Client: How does a binder grip a surface where greasy methionine, leucine and phenylalanine side chains sit among charged groups and backbone that needs hydrogen-bond partners? My target is a DUF4399 domain-containing protein from Burkholderiales.

Target sequence: MQLTTVFLRRAGVVIAGSLLAASAFAQSVSFVEPLDGATVSSPFKVKFAVKGMDVKPAGDMTAKTGHHHLLINKGAMKAGEMIPMDDMHLHFGKGQTETEVKLPPGQYTLTMQFANGAHQSYGPEWAKSIQVTVK

Starting nanobody: EVQLLESGGGLVQPGGSLRLSCAASGFSISDYQISWVRQAPGKGPEWVSGIDPYTGTIYYADSVKGRFTISRDNSKNTLYLQMNSLRAEDTAVYYCARHDESLITPLGDYRGQGTLVTVSS

Computed backbone of the complex, before any changes:
Amino acid sequence: MQLTTVFLRRAGVVIAGSLLAASAFAQSVSFVEPLDGATVSSPFKVKFAVKGMDVKPAGDMTAKTGHHHLLINKGAMKAGEMIPMDDMHLHFGKGQTETEVKLPPGQYTLTMQFANGAHQSYGPEWAKSIQVTVK
Amino acid sequence: EVQLLESGGGLVQPGGSLRLSCAASGFSISDYQISWVRQAPGKGPEWVSGIDPYTGTIYYADSVKGRFTISRDNSKNTLYLQMNSLRAEDTAVYYCARHDESLITPLGDYRGQGTLVTVSS
């Protein structure tokens, strides 16, 4: 056991490494409005925030910038994955951080996904999902 | 006043082709996401294809990929849908829709009368 000191320090990683991984759940994107679990009337306001990157319009490929995408009943996308443009993937291509959304009555998972100017996802660490009921 | 006028529908046999047009007025199609939406008899509306105004990227529903081609002519303010290899399940009223960034609706705002495509032998 020639690496006993190294193993003991790495055994301490169980506390620091695992706990640090758990603490890495800090939010980089968020819904300012609506809150998770909210019941809303249609149309309703959706307002977002991002920390650690700047908001720029679609087409702007400046590093550490992007814009918001609202995914309806879809989860976070993998880093580098192209976000579709369809009825379940809505693009906020002018860099807007709030809008009104019109949805039929029902229960929805809303996911905010941050992506670069070419609509490539920054991955799950740049996404947030909430549950919303539309009445 | 925003207007969308669809045309080019008709009766066609399976395997045939049609070209739909959507003439827009009251706004520039180069400034908005414009989509094709269809509604088959007795079914809910279905998104078909769209163009991203910022990047020019083109998107298709899986059901039409490889058979349909969306395009636009900004000088004529007109969106097109070339439909090839038509099938019975493509029978629907086809609408074009403008997506408003201040009020998000998944299928956009489709306010024209649409154009009927019937695929039947």

Consultant: The structures and binding outcomes here are all computed, not measured. Numbering is sequential along each chain, with no antibody scheme. At the start, the binder's CDR3 pairs its backbone with target E100 and K102, while side chains from CDR1 and CDR2 gather around target M85.

Client: What happens in the first round, with I104->Q + L107->G in the binder's CDR3?

Consultant: It is predicted to bind worse than the start. Binder I104 lies against target L90, F92, T99 and V101, and binder L107 against target D87. A polar amide may suit that mostly greasy patch poorly, and glycine offers no side chain, but the variant has no reliable pose to check.

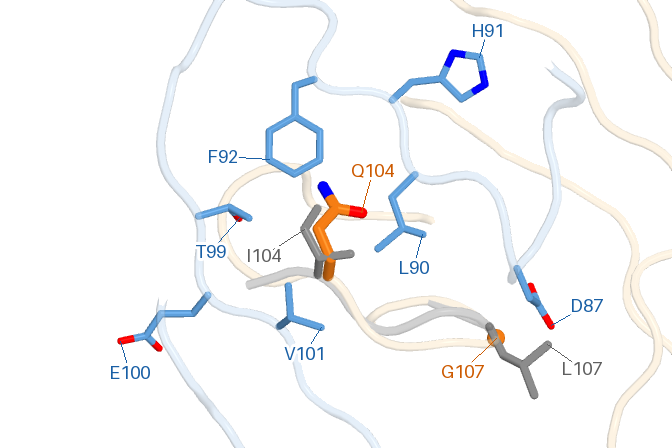
I104->Q + L107->G near target D87, L90 and F92, with old side chains gray, new ones orange and target residues blue. These views use one predicted model apiece and draw its polar contacts as dashes; the discussion ignores those that don't recur across predictions.

Client: And P106->H + L107->N, in the same loop?

Consultant: That scores far below the start. Binder P106 rests on target D87 and L103, and binder L107 shares D87. The variant cannot be placed confidently; losing the rigid proline or the nonpolar leucine could be responsible.

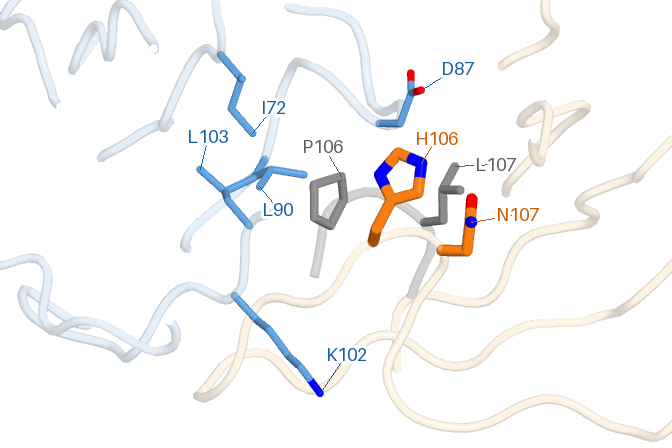
P106->H + L107->N laid onto the earlier pose, near target D87 and L103.

Client: What about D52->F + T55->H in CDR2?

Consultant: The modelled interaction gets much weaker. Binder D52 touches target M85 and hydrogen-bonds to H119, while binder T55 only grazes target G117 and H119. Phenylalanine cannot make that bond, and the larger rings may crowd the site, though their placement is uncertain.

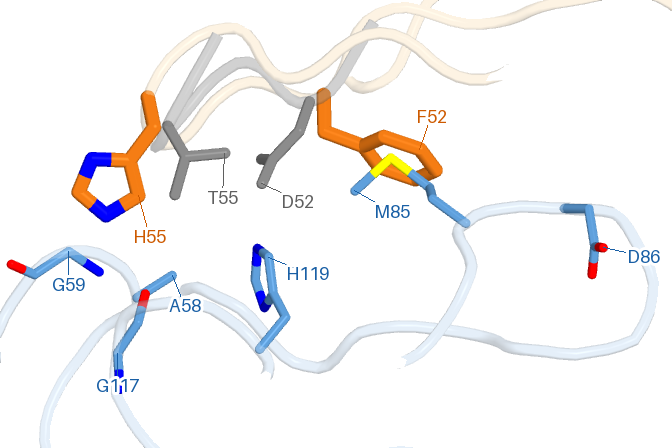
D52->F + T55->H laid onto the earlier pose, near target M85, G117 and H119.

Client: How does Y59->A + P106->E fare?

Consultant: It is predicted to bind far worse. Alanine removes the CDR2 ring covering target P84 and M85, and glutamate may be repelled by target D87. Both explanations are inferences, with no dependable structure behind them.

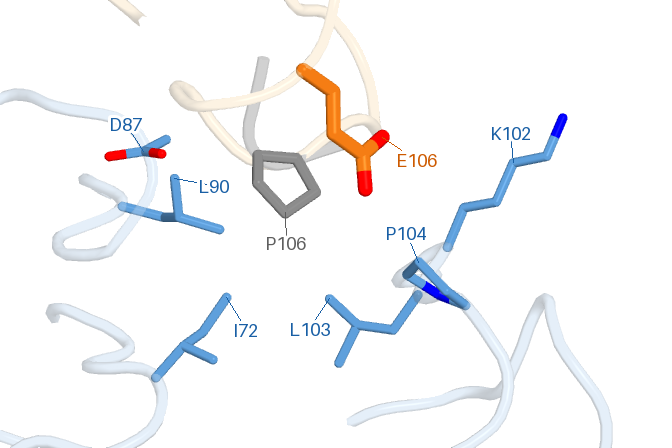
P106->E laid onto the earlier pose, near target D87, K102 and L103.

Client: What does I104->L + T105->G do?

Consultant: It scores far below the start, and no clear pose emerges. Binder T105 only brushes target K102, but glycine could loosen CDR3. Leucine, branching differently from isoleucine, might also fit poorly against target L90 and F92.

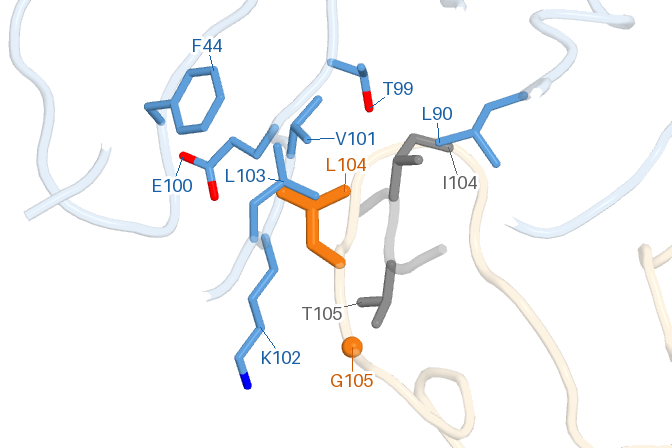
I104->L + T105->G laid onto the earlier pose, near target L90, V101 and K102.

Client: And Y59->H + P106->L?

Consultant: The modelled interaction gets weaker, so the start remains the best design so far. The changes may disturb the tyrosine's contacts with target P84 and M85, or the proline's with target D87 and L103. The new arrangement is too uncertain to tell.

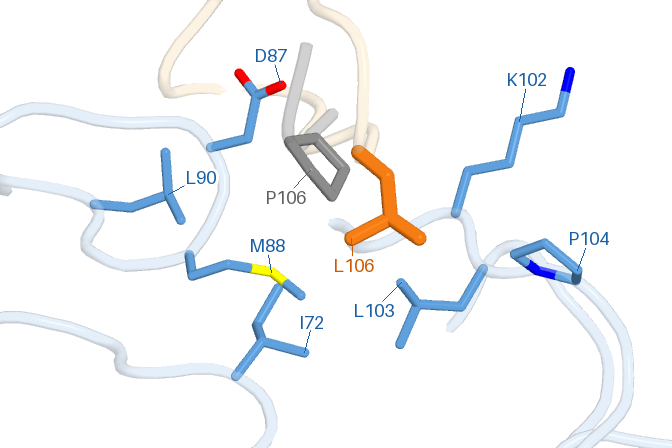
P106->L near target I72, D87 and L103.

Client: What comes of T55->F + Y59->M in CDR2?

Consultant: This is predicted to bind better, and both changes carry forward. Binder F55 reaches target G59, M61 and A118, where threonine made little contact. Binder M59 keeps target P84 and M85 and adds M82 and I83, plausibly because a flexible, nonpolar chain can follow that greasy loop. Binder T57 also meets target M85. Neither change can take sole credit.

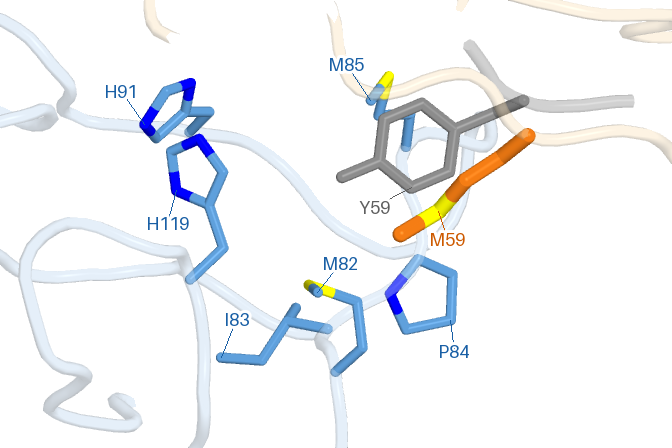
Y59->M beside target M82, I83, P84 and M85.

Client: How about I104->A on that design?

Consultant: The modelled interaction gets much stronger, making this the best design so far. Alanine gives up target L90 and T99 but keeps F92 and the backbone hydrogen bonds to E100 and K102. Binder S102 gains backbone pairing with target E100, and binder E101 settles against target H91 and F92, although some contacts with G93 and Q96 go. The smaller side chain probably lets CDR3 sit more comfortably along the target strand.

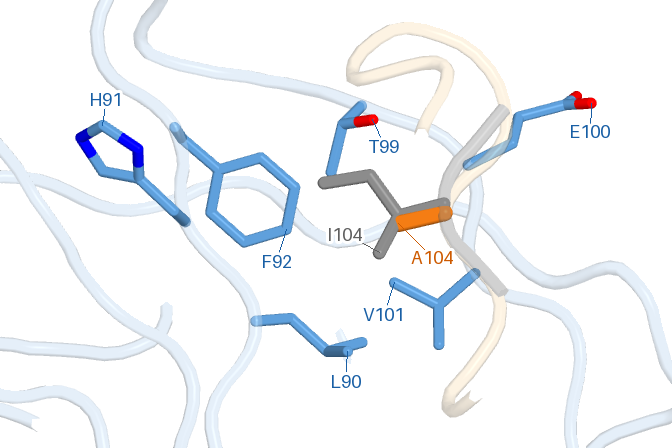
I104->A near target L90, F92, T99 and E100.

Client: What follows from G50->H + L103->I?

Consultant: It scores far below the best design so far, without a trustworthy pose. Binder G50, in CDR2, skims target M85 and may leave no room for a ring. Binder L103 leans on target P43 and E100, where branching nearer the backbone could fit badly.

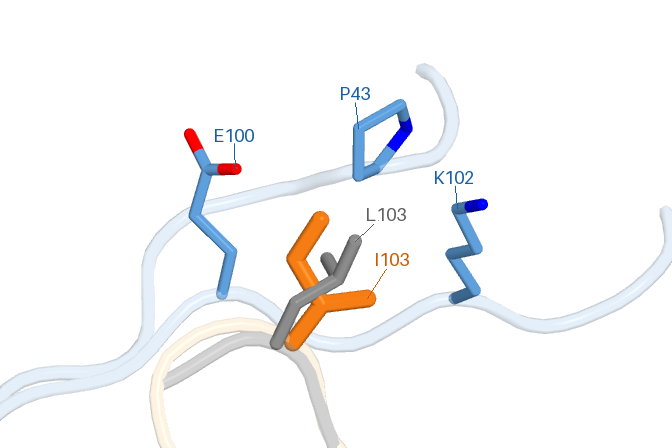
Binder L103->I near target P43, E100 and K102.

Client: And I58->T alone?

Consultant: Predicted binding is far worse. Neither side chain at this CDR2 position holds a steady target contact, so direct contacts do not explain it. Binder F55 loses target M61 and binder T57 loses target M85, while hydrogen bonds appear elsewhere. Perhaps isoleucine supports the loop's shape.

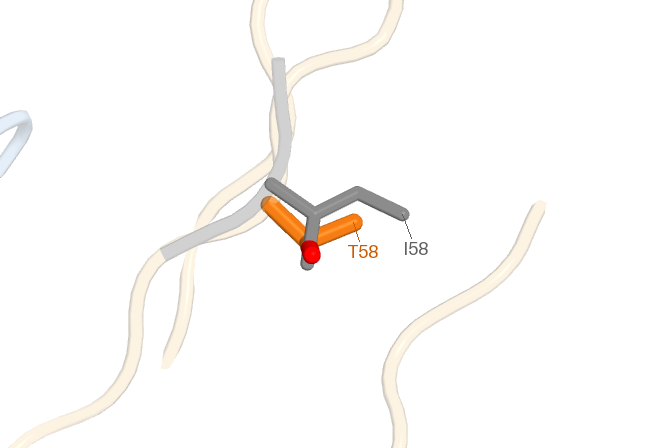
I58->T, with no target residue close enough to be drawn.

Client: What about E101->M in CDR3?

Consultant: The modelled interaction weakens sharply. Binder E101 hydrogen-bonds to target Q96 and to the backbone of G93 and K94. Methionine has similar reach but no carboxylate to accept those bonds, a likely explanation even though the variant's pose is unresolved.

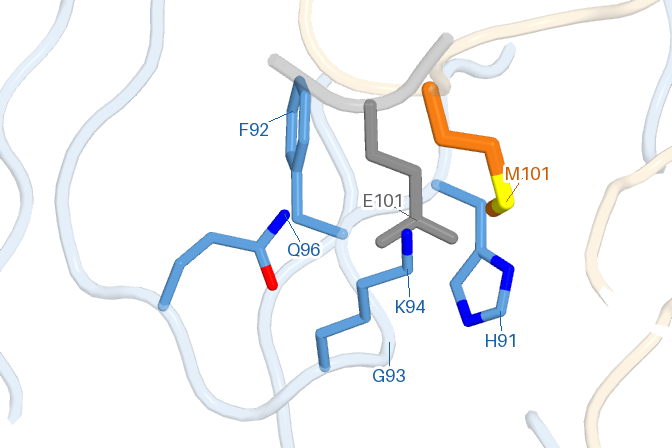
E101->M laid onto the earlier pose, near target G93, K94 and Q96.

Client: How does P106->I compare?

Consultant: It scores far below the best design so far. No convincing pose shows what replaces proline's contacts with target D87 and L103. Since isoleucine is also nonpolar, the ring's compact shape or its restraint on the backbone probably matters.

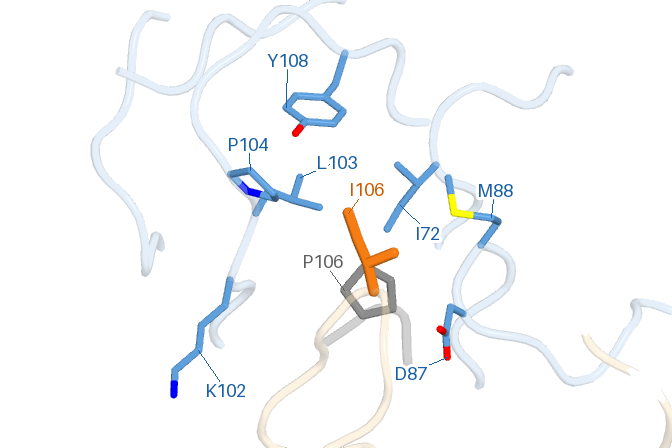
P106->I near target I72, D87 and L103.

Client: What happens with I34->M + F55->T?

Consultant: The pair scores above the best design so far and is kept. Position 55 returns to threonine, only lightly touching target G59, G117 and H119, while position 34 in CDR1 has no steady contact before or after. Binder D52 now nestles against target H119, and binder Y54 gains hydrogen bonds to target K94. The benefit may be indirect, and cannot be assigned to either change alone.

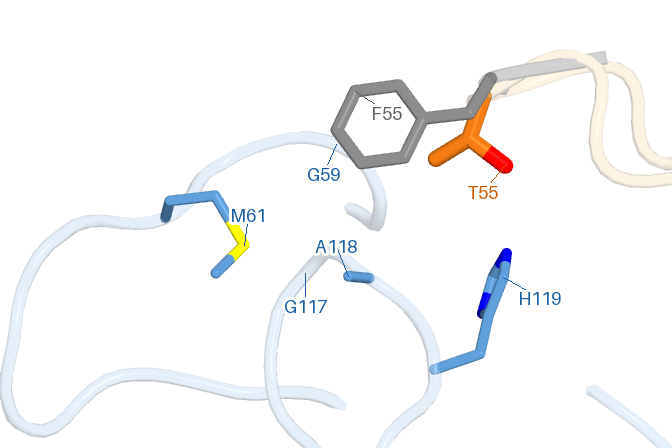
F55->T near target G59, M61, G117 and H119.

Client: And Q33->R + P106->L?

Consultant: It is predicted to bind much worse. In CDR1, arginine keeps glutamine's contact with target M85 and adds a hydrogen bond to its backbone, but binder W47 loses its own bond there. Leucine at 106 retains target D87 and loses target L103. That fits the other proline replacements, although arginine may share the blame.

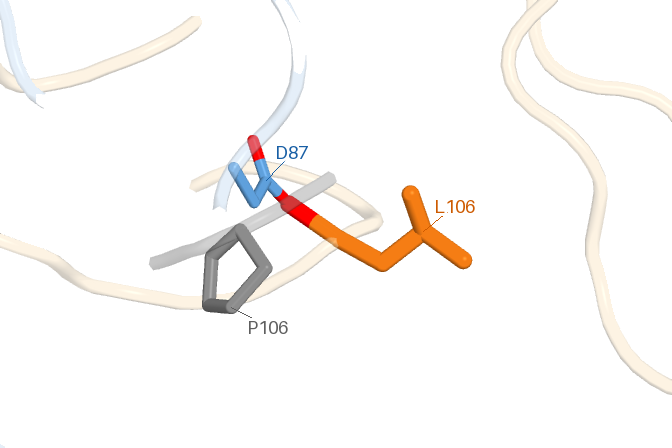
P106->L beside target D87, with the old binder laid onto the new pose.

Client: What does Y54->K + S102->D give?

Consultant: A weaker modelled interaction. Binder Y54, in CDR2, spans target A58, H91, G93 and K94, whereas lysine keeps only A58. Binder D102 preserves the backbone pairing with target E100 and adds a salt bridge to target K94. That bridge apparently fails to offset the lost ring and its hydrogen bonds.

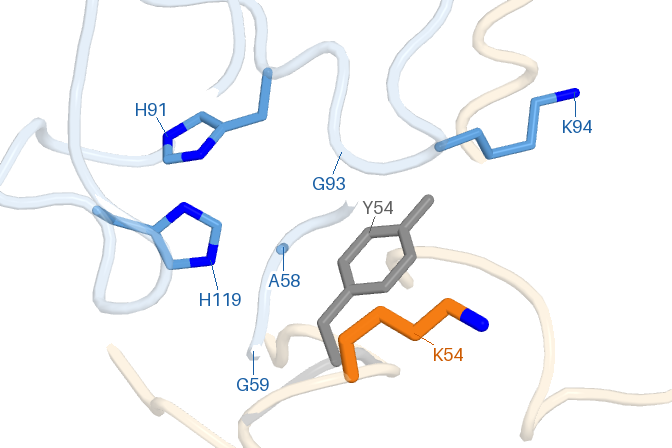
Y54->K near target A58, H91, G93 and K94.

Client: How about T57->L + E101->H?

Consultant: It scores about the same, and neither change is kept. Binder L57 adds target M82 to the existing M85 contact. Binder H101 lies against target K94 and bonds through its backbone to Q96 and T99, but glutamate's side-chain bonds disappear, as do binder Y54's bonds to target K94. Gains and losses may cancel.

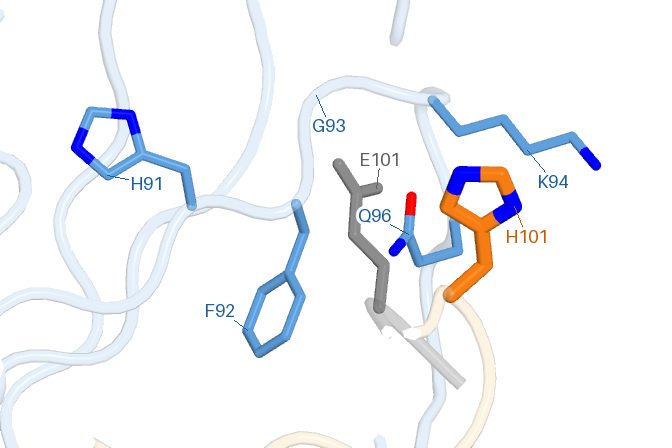
E101->H near target H91, F92, K94 and Q96.

Client: Which design is best overall?

Consultant: The one carrying I34->M + Y59->M + I104->A, with threonine back at 55. It is predicted to bind far better than the start, with a confidently modelled interface.

Final sequence: EVQLLESGGGLVQPGGSLRLSCAASGFSISDYQMSWVRQAPGKGPEWVSGIDPYTGTIMYADSVKGRFTISRDNSKNTLYLQMNSLRAEDTAVYYCARHDESLATPLGDYRGQGTLVTVSS

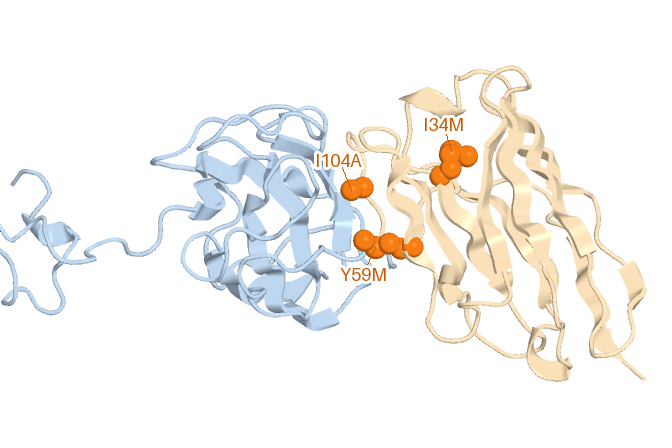
The final complex, with the target pale blue, the binder pale orange and side chains that differ from the start as orange spheres.

Client: So what does this target want from a binder?

Consultant: The predictions favor a CDR3 that pairs its backbone with target E100 and K102 through binder positions 102 and 104. A small side chain at 104 is the clearest gain from a single change. They also favor proline at binder 106, against target D87 and L103, and a hydrogen-bonding residue at binder 101: glutamate suits it, while histidine is tolerated alongside T57->L. Binder leucines 103 and 107 add packing, though neither is varied alone.

Around target M85, the favored design combines binder Q33, framework W47 and T57 with a flexible, nonpolar M59. Binder D52 supplies a polar partner for target H119, and binder Y54 an aromatic, hydrogen-bonding partner for target K94. These preferences rest on contacts and paired changes, so they are less certain.

The predictions argue against bulk at binder 104, replacing P106, methionine at 101 and threonine in place of I58, which seems to matter without steadily touching the target.